Engineer: A phenylalanine ringed by binder side chains marks this site on PhoU, the phosphate-specific transport system accessory protein from Cyanophyceae.

The target sequence is: MTISYSLNESKQFKHRSRRLEQDLLLMGALVEQSFRLAHSSLFQREIGAAEQIPQIDRKIDRFYHQIEIECAELMAIVSPAAQDLRRLSAFMQMVRDLERIGDYAKDISEISLKLFPYPVAHPCLPAIEQMSHHARAMLEASLAALSNLDGTAGPTVHKLDDVVDRAYDEIYQTLASQRNLQGSVEPTILLALTIRHLERMADHATNIAYRVTFIVTGSRKLVKDKGNG

The starting binder, a nanobody, is: QVQLVESGGGLVQAGGSLRLSCAASGSSLRINQMGWYRQAPGKERELVAAIINSGYTYYADSVKGRFTISRDNAKNTVYLQMNSLKPEDTAVYYCNFPIPYRSSTGTRYEDYWGKGTPVTVSS

Modelled complex:
């Protein structure tokens, strides 16, 4: 009786854990979609793309809620092995990282609407577009690492984060050094916010890759904190 | 080479209507967006209305419900129907077509502007 209970509970735990991982990857795909739409809205001036993001954000919020509750339930009713606890702990943190990336994508889309009335193509926009391409590639790589349980992807994603950080610094200096006394400063402010959002999105993508490392190896020393305040 | 020709401005009484048009000419035009800006004396130029390739429309808050933008893609022409005109609508109206081009560092845009058509709304 007791052995049969333990085997049945272990089987149910593994089944629910597999569904939880699938839900996390589906949430990741929605976040990638929001990021793509925000990118198109800002850099391709396709501001109609921003209309789709609130609906996608509601789906992301539902996955966040579902995954958070399921993680808590699995932790509370089964005495999982240490590896299973690492996995559930990582999933709870990844769902938050994904939700934040989705929020930043929404913020970028709102910036695109505020920038749209300004006729002047800003000279920093091409560099910021490349920053966005890198951050999107980082999210894709981190989700691929999760799907494959590739605990070695962290350093590679972190190298891409360094590229984004350098782009942030260079663009920030260009924006801060402008001496435009004729016209609104609002476009400059909005672009400064945009590069901050992209840098934050890249940081969260890097965290996801290192949380996969934690699932596989159990080491918390592999996670690098870029000073997200 | 892109040339924009505006027409339809003039003097009108408050409460009246005007219809502006702007036609673009040039070869190999990929026009993703057509728009109308206005500039009153002593003020900055502001976006009034725009229509993008998908058909999505933008309107400034000050003109919502009174102005309607439309396009005729076959003629590369944008229209602005201005109803219930107010003295505050007095300005020079400019059409604008930001035209995308590809560069080694990403998508760039070049703004093309009309010469402007004056609109005066008298009380």
């Amino acid at each position: 009786m007791t052995i049969s209970y333990s085997l049945n509970e272990s089987k149910q735990f593994k089944h629910r854990s597999r569904r939880l991982e699938q839900d996390l990857l589906l949430m990741g795909a929605l976040v990638e979609q929001s990021f793509r739409l925000a990118h198109s809205s800002l850099f391709q001036r396709e501001i109609g793309a921003a209309e789709q993001i609130p609906q996608i954000d509601r789906k992301i919020d539902r996955f966040y809620h579902q995954i958070e509750i399921e993680c808590a339930e699995l932790m509370a009713i089964v005495s999982p092995a240490a590896q299973d606890l690492r996995r559930l702990s990582a999933f709870m943190q990844m769902v938050r990282d994904l939700e934040r990336i989705g929020d930043y994508a929404k913020d970028i889309s709102e910036i695109s609407l505020k920038l749209f009335p300004y006729p002047v193509a800003h000279p920093c926009l091409p560099a910021i577009e490349q920053m966005s391409h890198h951050a999107r590639a980082m999210l894709e790589a981190s989700l691929a690492a999760l799907s494959n349980l590739d605990g070695t992807a962290g350093p590679t994603v972190h190298k891409l984060d360094d590229v984004v950080d350098r782009a942030y610094d260079e663009i920030y200096q260009t924006l801060a050094s402008q001496r435009n006394l004729q016209g609104s400063v609002e476009p400059t402010i909005l672009l400064a916010l945009t590069i901050r959002h992209l840098e934050r999105m890249a940081d969260h993508a890097t965290n996801i890759a290192y949380r996969v490392t934690f699932i596989v190896t159990g080491s918390r020393k592999l996670v690098k904190d870029k000073g997200n305040g | 080479q892109v040339q924009l020709v505006e027409s339809g401005g003039g003097l009108v009484q408050a409460g009246g209507s005007l219809r502006l048009s702007c036609a673009a000419s040039g070869s190999s035009l990929r026009i993703n967006q057509m728009g109308w800006y206005r500039q009153a004396p002593g003020k900055e130029r502001e976006l009034v209305a725009a229509i993008i390739n998908s058909g999505y429309t933008y309107y400034a808050d000050s003109v919502k419900g009174r102005f309607t933008i439309s396009r005729d893609n076959a003629k590369n022409t944008v229209y602005l129907q201005m109803n219930s005109l107010k003295p505050e609508d007095t300005a020079v109206y400019y059409c604008n077509f930001p035209i995308p081009y590809r560069s080694s560092t990403g998508t760039r845009y070049e703004d093309y502007w009309g010469k402007g058509t004056p609109v005066t709304v008298s009380s």

How do they meet?

Analyst: That residue is target Phe116, and binder Gln33, Leu47, Ala50, Ile52 and Tyr58 gather around it. Gln33 also hydrogen-bonds to target Arg45, while the CDR3 loop reaches target Pro126. Numbering is sequential along each chain, with no antibody scheme. Every structure, gain, loss and tie here is a computational estimate rather than a measurement.

Engineer: Call the best design at each point the parent. Is the binder variant Gln33Asp+Arg108Leu predicted to bind more strongly than the starting one?

Analyst: No, it is predicted to bind far more weakly, with no reliable placement. In the parent, Gln33 touches target Arg45 and Phe116, and Arg108 rests on target Pro126. Aspartate has a suitable charge for arginine but may be too short, though either mutation could be responsible.

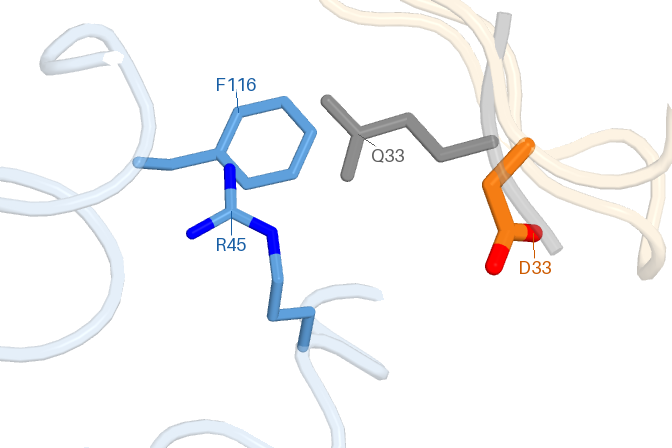
Gln33Asp is laid onto the parent's pose by target Arg45 and Phe116, with the old side chain gray, the new one orange and target residues blue. Only one of the repeated predictions is pictured each time, with dashes for its possible hydrogen bonds; the text follows the consensus of the predictions, so the two can differ.

Engineer: Which better describes Thr105Gly+Asp111Gln, a stronger predicted binder than the parent or a weaker one?

Analyst: A stronger predicted binder, and it becomes the parent. Asp111 only grazes target Pro119, Val120 and Ala121, whereas glutamine, longer and able to donate a hydrogen bond, bonds to the Pro119 backbone. Position 105 makes little contact either way, but binder Thr107 gains a hydrogen bond to target Glu129. Glycine may let the loop settle, although the two contributions can't be separated.

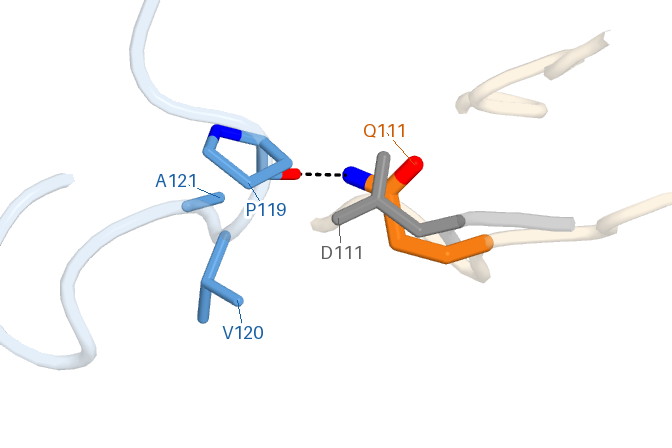
Asp111Gln is shown with target Pro119, Val120 and Ala121.

Engineer: Does Asn32Arg+Tyr56Val weaken or strengthen binding?

Analyst: It greatly weakens predicted binding, leaving no dependable pose. Asn32 merely brushes target Gln44, but Tyr56 lies across target Ile47, Gly48 and Glu51 and hydrogen-bonds to the last. Valine probably can't cover that stretch, and the bulky new arginine may add trouble.

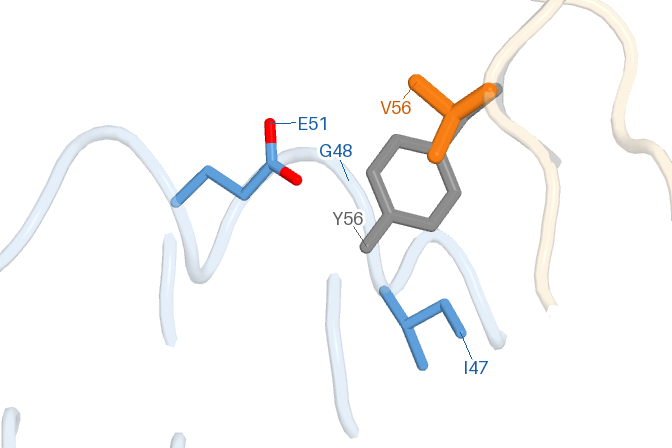
Tyr56Val is overlaid on the parent's pose beside target Ile47, Gly48 and Glu51.

Engineer: Is Ser54Asn+Thr107Arg predicted to bind more strongly?

Analyst: No, predicted binding is much weaker, and the placement is uncertain. Ser54 hardly reaches target Glu46, while Thr107 holds target Glu129 through both backbone and side chain. Arginine complements that charge, but it probably can't reproduce the close geometry of a small hydroxyl.

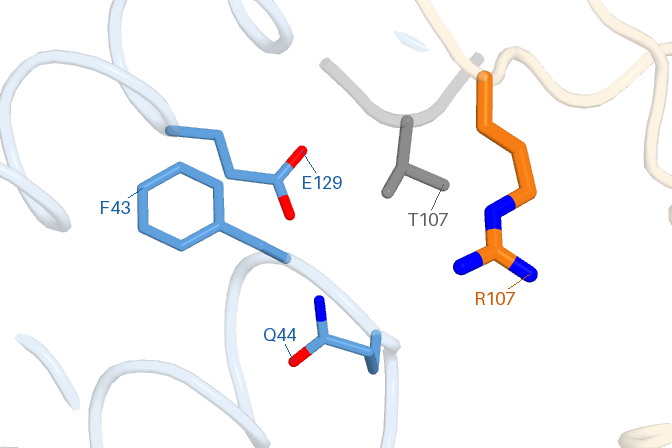
Thr107Arg is placed on the parent's pose near target Phe43, Gln44 and Glu129.

Engineer: Is Gln33Ala+Ile52Ser a stronger binder than the parent, or a weaker one?

Analyst: A far weaker one in the predictions, without a trustworthy pose. The parent's Gln33 hydrogen-bonds to target Arg45, and its Ile52 leans on target Glu46. Shrinking both plausibly removes support from two adjacent residues of one target loop.

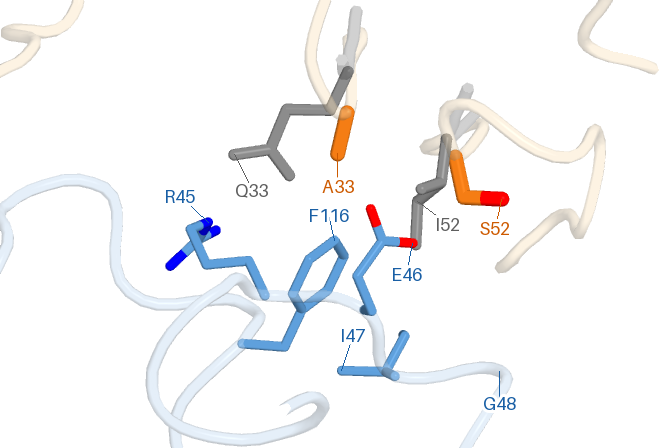
Gln33Ala+Ile52Ser is laid onto the parent's pose with target Arg45, Glu46 and Phe116.

Engineer: Does Gln33Glu+Gly106Val weaken or strengthen binding?

Analyst: It strengthens predicted binding, and both mutations carry forward. Glutamate keeps glutamine's reach, turns the hydrogen bond with target Arg45 into a salt bridge and touches target Phe116. Valine fits against target Pro126, Glu129 and Gln130, which glycine only skims. Either could drive the gain. Elsewhere, binder Asn32 bonds to target Glu46 and the binder's Gly105 backbone to target His133, while binder Gln111 loses its hydrogen bond.

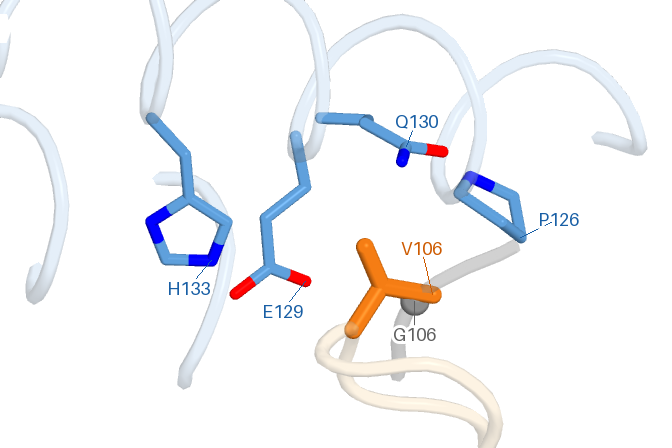
Gly106Val is shown with target Pro126, Glu129, Gln130 and His133.

Engineer: Is Ile52Ser+Val106Gly expected to bind more strongly?

Analyst: No, it is expected to bind more weakly. Glycine gives up valine's packing. Serine stays on target Phe116 but trades target Glu46 for Ile47, and binder Leu47 leaves Phe116. New hydrogen bonds from binder Asn32, Asn53 and Ser54 apparently don't make up for the lost nonpolar contact.

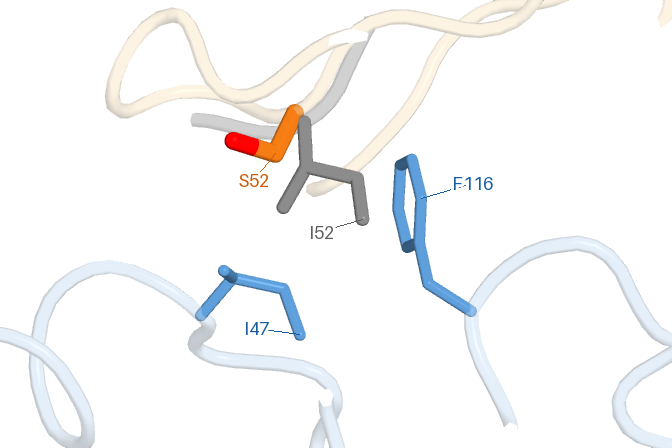
Ile52Ser appears by target Ile47 and Phe116, with the parent laid onto the new pose.

Engineer: Which describes Thr107Ile+Arg108Met, stronger or weaker?

Analyst: Much weaker, as modelled. Isoleucine keeps the backbone hydrogen bond to target Glu129 and touches target Gln44, but it has no hydroxyl for the second bond. Binder Arg102 also loses its salt bridge to Glu129, and binder Asn32 its bond to target Glu46. Methionine rests on target Pro126 as arginine does, so the loosened hold on Glu129 seems the likelier cause.

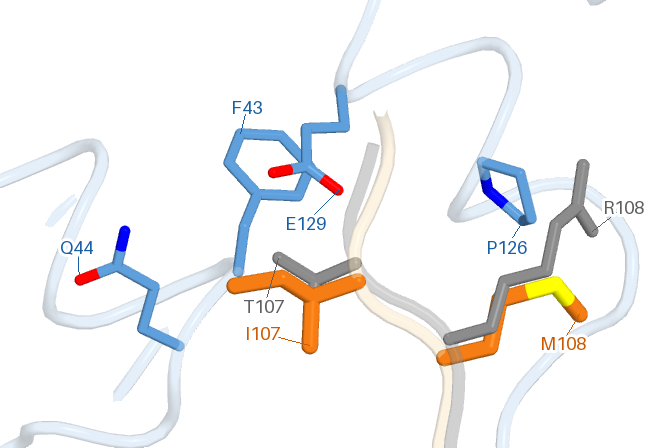
Thr107Ile+Arg108Met is shown with target Phe43, Gln44, Pro126 and Glu129.

Engineer: Does Tyr56Lys+Thr107Tyr weaken or strengthen binding?

Analyst: It sharply weakens computed binding, and no convincing pose emerges. Lysine lacks the flat ring that Tyr56 lays over target Ile47, Gly48 and Glu51. Tyrosine at 107 retains a hydroxyl, but probably holds it too far out to meet target Glu129 as threonine does.

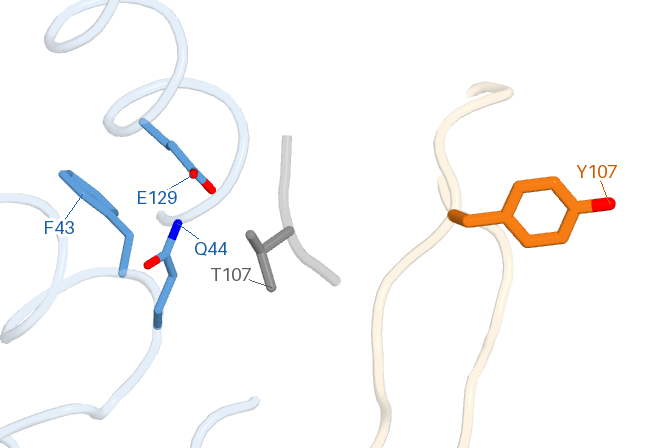
Thr107Tyr is overlaid on the parent's pose near target Phe43, Gln44 and Glu129.

Engineer: Is Ser54Val+Tyr58Phe predicted to bind more strongly?

Analyst: No, the prediction is far weaker binding. The nanobody shifts, and neither new residue keeps a consistent contact, whereas the parent's Ser54 grazes target Glu46 and its Tyr58 covers target Ile47, Phe116 and Pro117. Binder Asn32 and Ile52 lose contacts with Glu46, and Thr107 loses a bond to target Glu129. The old contacts don't explain why such modest mutations move so much.

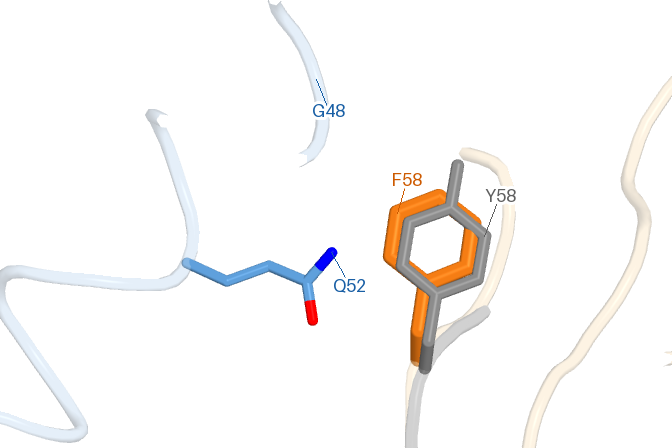
Tyr58Phe appears near target Gly48 and Gln52, with the parent laid onto the new pose.

Engineer: Is Tyr56Phe+Arg108Trp a stronger binder or a weaker one?

Analyst: Neither; it is predicted to bind about equally, so the parent stays. Phenylalanine covers target Ile47, Gly48 and Glu51 like tyrosine, and tryptophan takes over arginine's contact with target Pro126. Some other contacts come and go. This suggests that the ring matters more than the hydroxyl at 56, and that 108 can do without a charge.

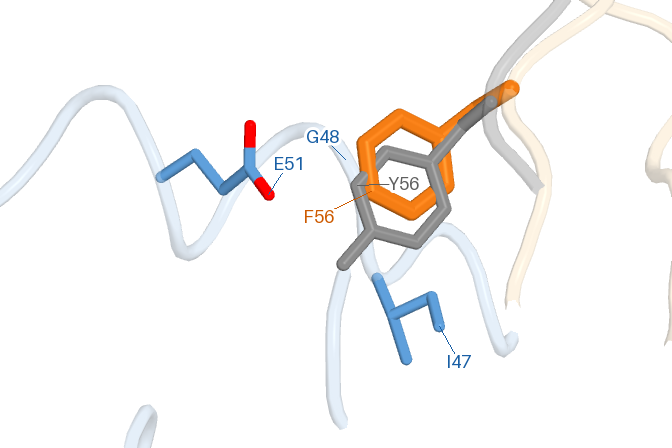
Tyr56Phe is shown with target Ile47, Gly48 and Glu51.

Engineer: Does Tyr58Lys+Arg102Pro weaken or strengthen binding?

Analyst: It weakens predicted binding considerably. Of tyrosine's partners, lysine keeps only target Pro117, dropping target Ile47 and Phe116. Proline forfeits the salt bridge to target Glu129 and makes no lasting contact. Both patches therefore lose something, and the gains nearby, such as binder Tyr56 reaching Phe116, seem insufficient.

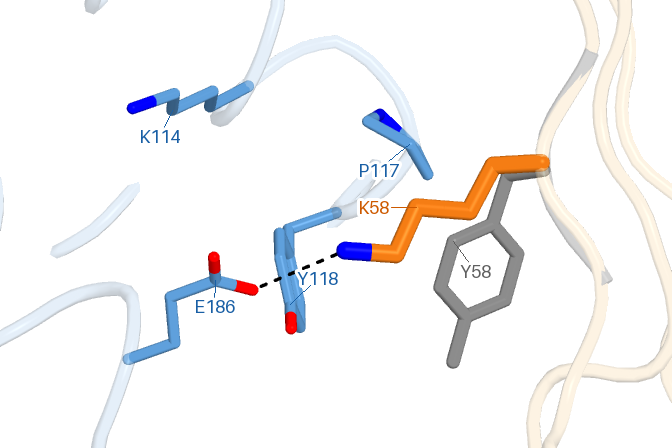
Tyr58Lys appears by target Lys114, Pro117, Tyr118 and Glu186, with the parent laid onto the new pose.

Engineer: Is Glu33Leu+Val106Pro expected to bind more strongly?

Analyst: No, it is expected to bind far more weakly, with its position unresolved. Leucine can't replace glutamate's salt bridge to target Arg45. Proline may also distort the loop where valine meets target Pro126, Glu129 and Gln130.

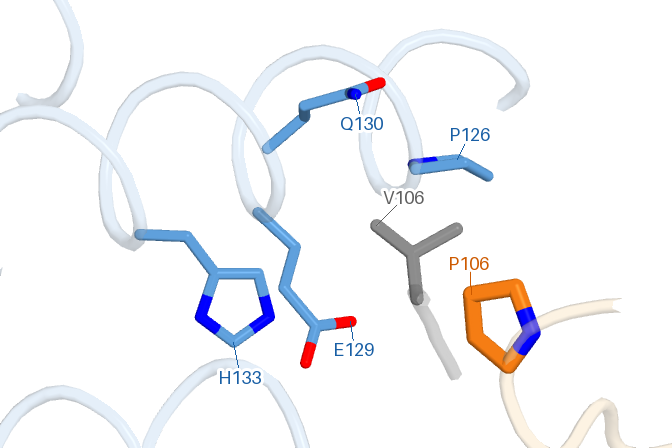
Val106Pro is placed on the parent's pose with target Pro126, Glu129, Gln130 and His133.

Engineer: Which better describes Glu33Leu+Ser54Arg, stronger or weaker?

Analyst: Far weaker by prediction, again with no reliable pose. Ser54 has only a glancing contact with target Glu46 to lose, though arginine could crowd it. Glu33Leu is common to this variant and the previous one, which points to the missing bridge to target Arg45 without isolating it.

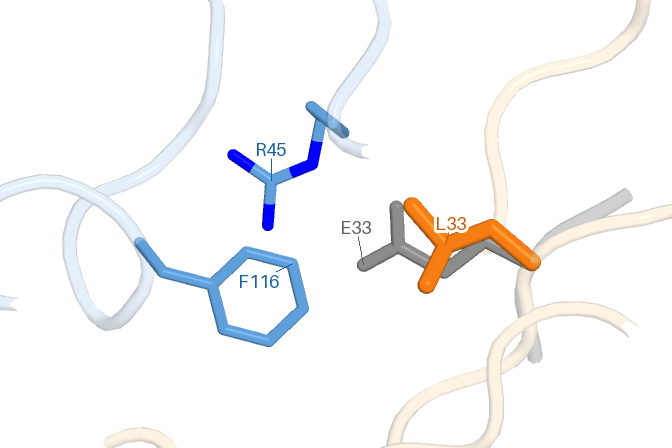
Glu33Leu is laid onto the parent's pose beside target Arg45 and Phe116.

Engineer: Does Ile52Leu+Pro100Arg weaken or strengthen binding?

Analyst: It strengthens modelled binding, giving a new parent. Pro100 has no consistent contact, but arginine lies against target Gln44, bonds to its backbone and forms a salt bridge with target Glu46. Leucine stays on Glu46 while losing target Phe116, and binder Asn32 lets go of Glu46. The arginine looks like the main contributor, but that is an inference from the pair.

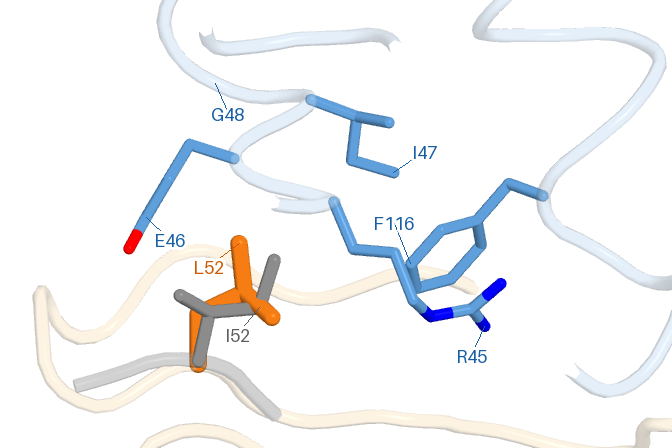
Ile52Leu is shown with target Arg45, Glu46, Ile47, Gly48 and Phe116.

Engineer: Is Leu52Ser+Val106Gly predicted to bind more strongly?

Analyst: No, predicted binding falls steeply, and the pose is uncertain. The mutations remove leucine's bulk at target Glu46 and valine's at target Pro126, Glu129 and Gln130. Serine and glycine also fare poorly together in the earlier parent, suggesting that at least one position needs its aliphatic side chain.

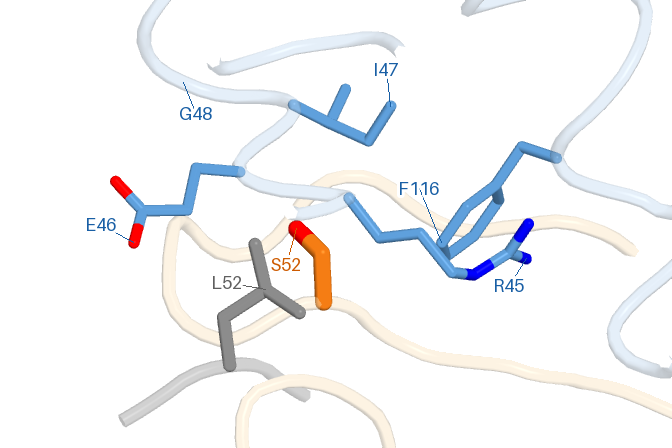
Leu52Ser is shown with target Arg45, Glu46, Ile47, Gly48 and Phe116.

Engineer: Is Tyr58Ser+Val106Asn a stronger binder than the parent, or a weaker one?

Analyst: A much weaker predicted binder, with no credible placement. Serine is probably too small to span target Ile47 and Phe116 as tyrosine does. Asparagine puts a polar amide where valine meets target Pro126, Glu129 and Gln130, which may spoil the packing.

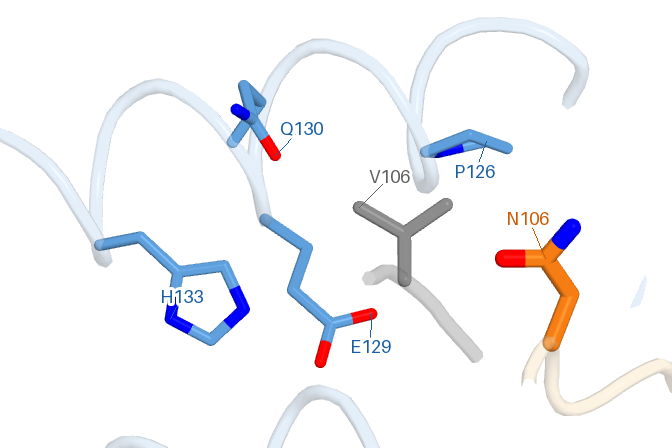
Val106Asn is overlaid on the parent's pose with target Pro126, Glu129, Gln130 and His133.

Engineer: Which design is best overall?

Analyst: The one carrying Gln33Glu+Ile52Leu+Pro100Arg+Thr105Gly+Gly106Val+Asp111Gln. It is predicted to bind far more strongly than the start, with a confidently modelled interface.

Its sequence is: QVQLVESGGGLVQAGGSLRLSCAASGSSLRINEMGWYRQAPGKERELVAAILNSGYTYYADSVKGRFTISRDNAKNTVYLQMNSLKPEDTAVYYCNFPIRYRSSGVTRYEQYWGKGTPVTVSS

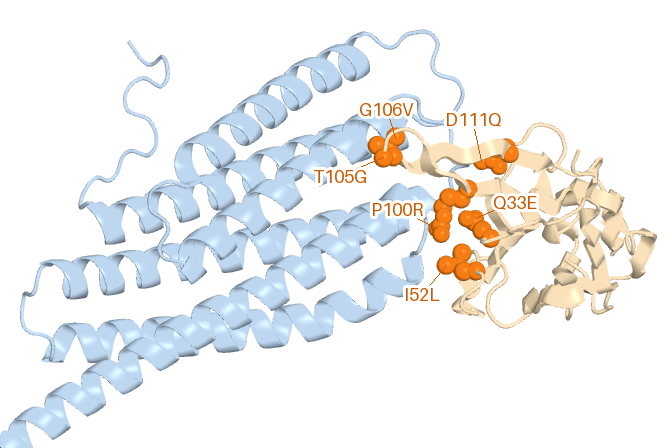
The whole complex shows the target in pale blue and the binder in pale orange, with side chains that differ from the start as orange spheres.

Engineer: So what does this target want from a binder?

Analyst: The predictions favor matched charges with enough reach: binder Glu33 for target Arg45, binder Arg100 for target Glu46, and binder Arg102 for target Glu129, where Thr107 adds a small, close hydroxyl. Binder Gln111 offers an amide to the target backbone around Pro119 and Val120.

They also favor broad packing. Binder positions 56 and 58 supply aromatic rings over target Ile47 and Phe116, with phenylalanine tolerated at 56 and tyrosine the safer choice at 58. Leucine or isoleucine suits 52, and valine suits 106. Framework residues Tyr37, Leu47 and Trp113 cover target Phe116, Pro117 and Pro119, while binder position 108 seems more permissive.

Since the mutations come in pairs, the cautions are inferences. The predictions argue against short or nonpolar residues at 33, shrinking 52 and 106, enlarging Ser54, removing either ring, or replacing Thr107 with something bulkier.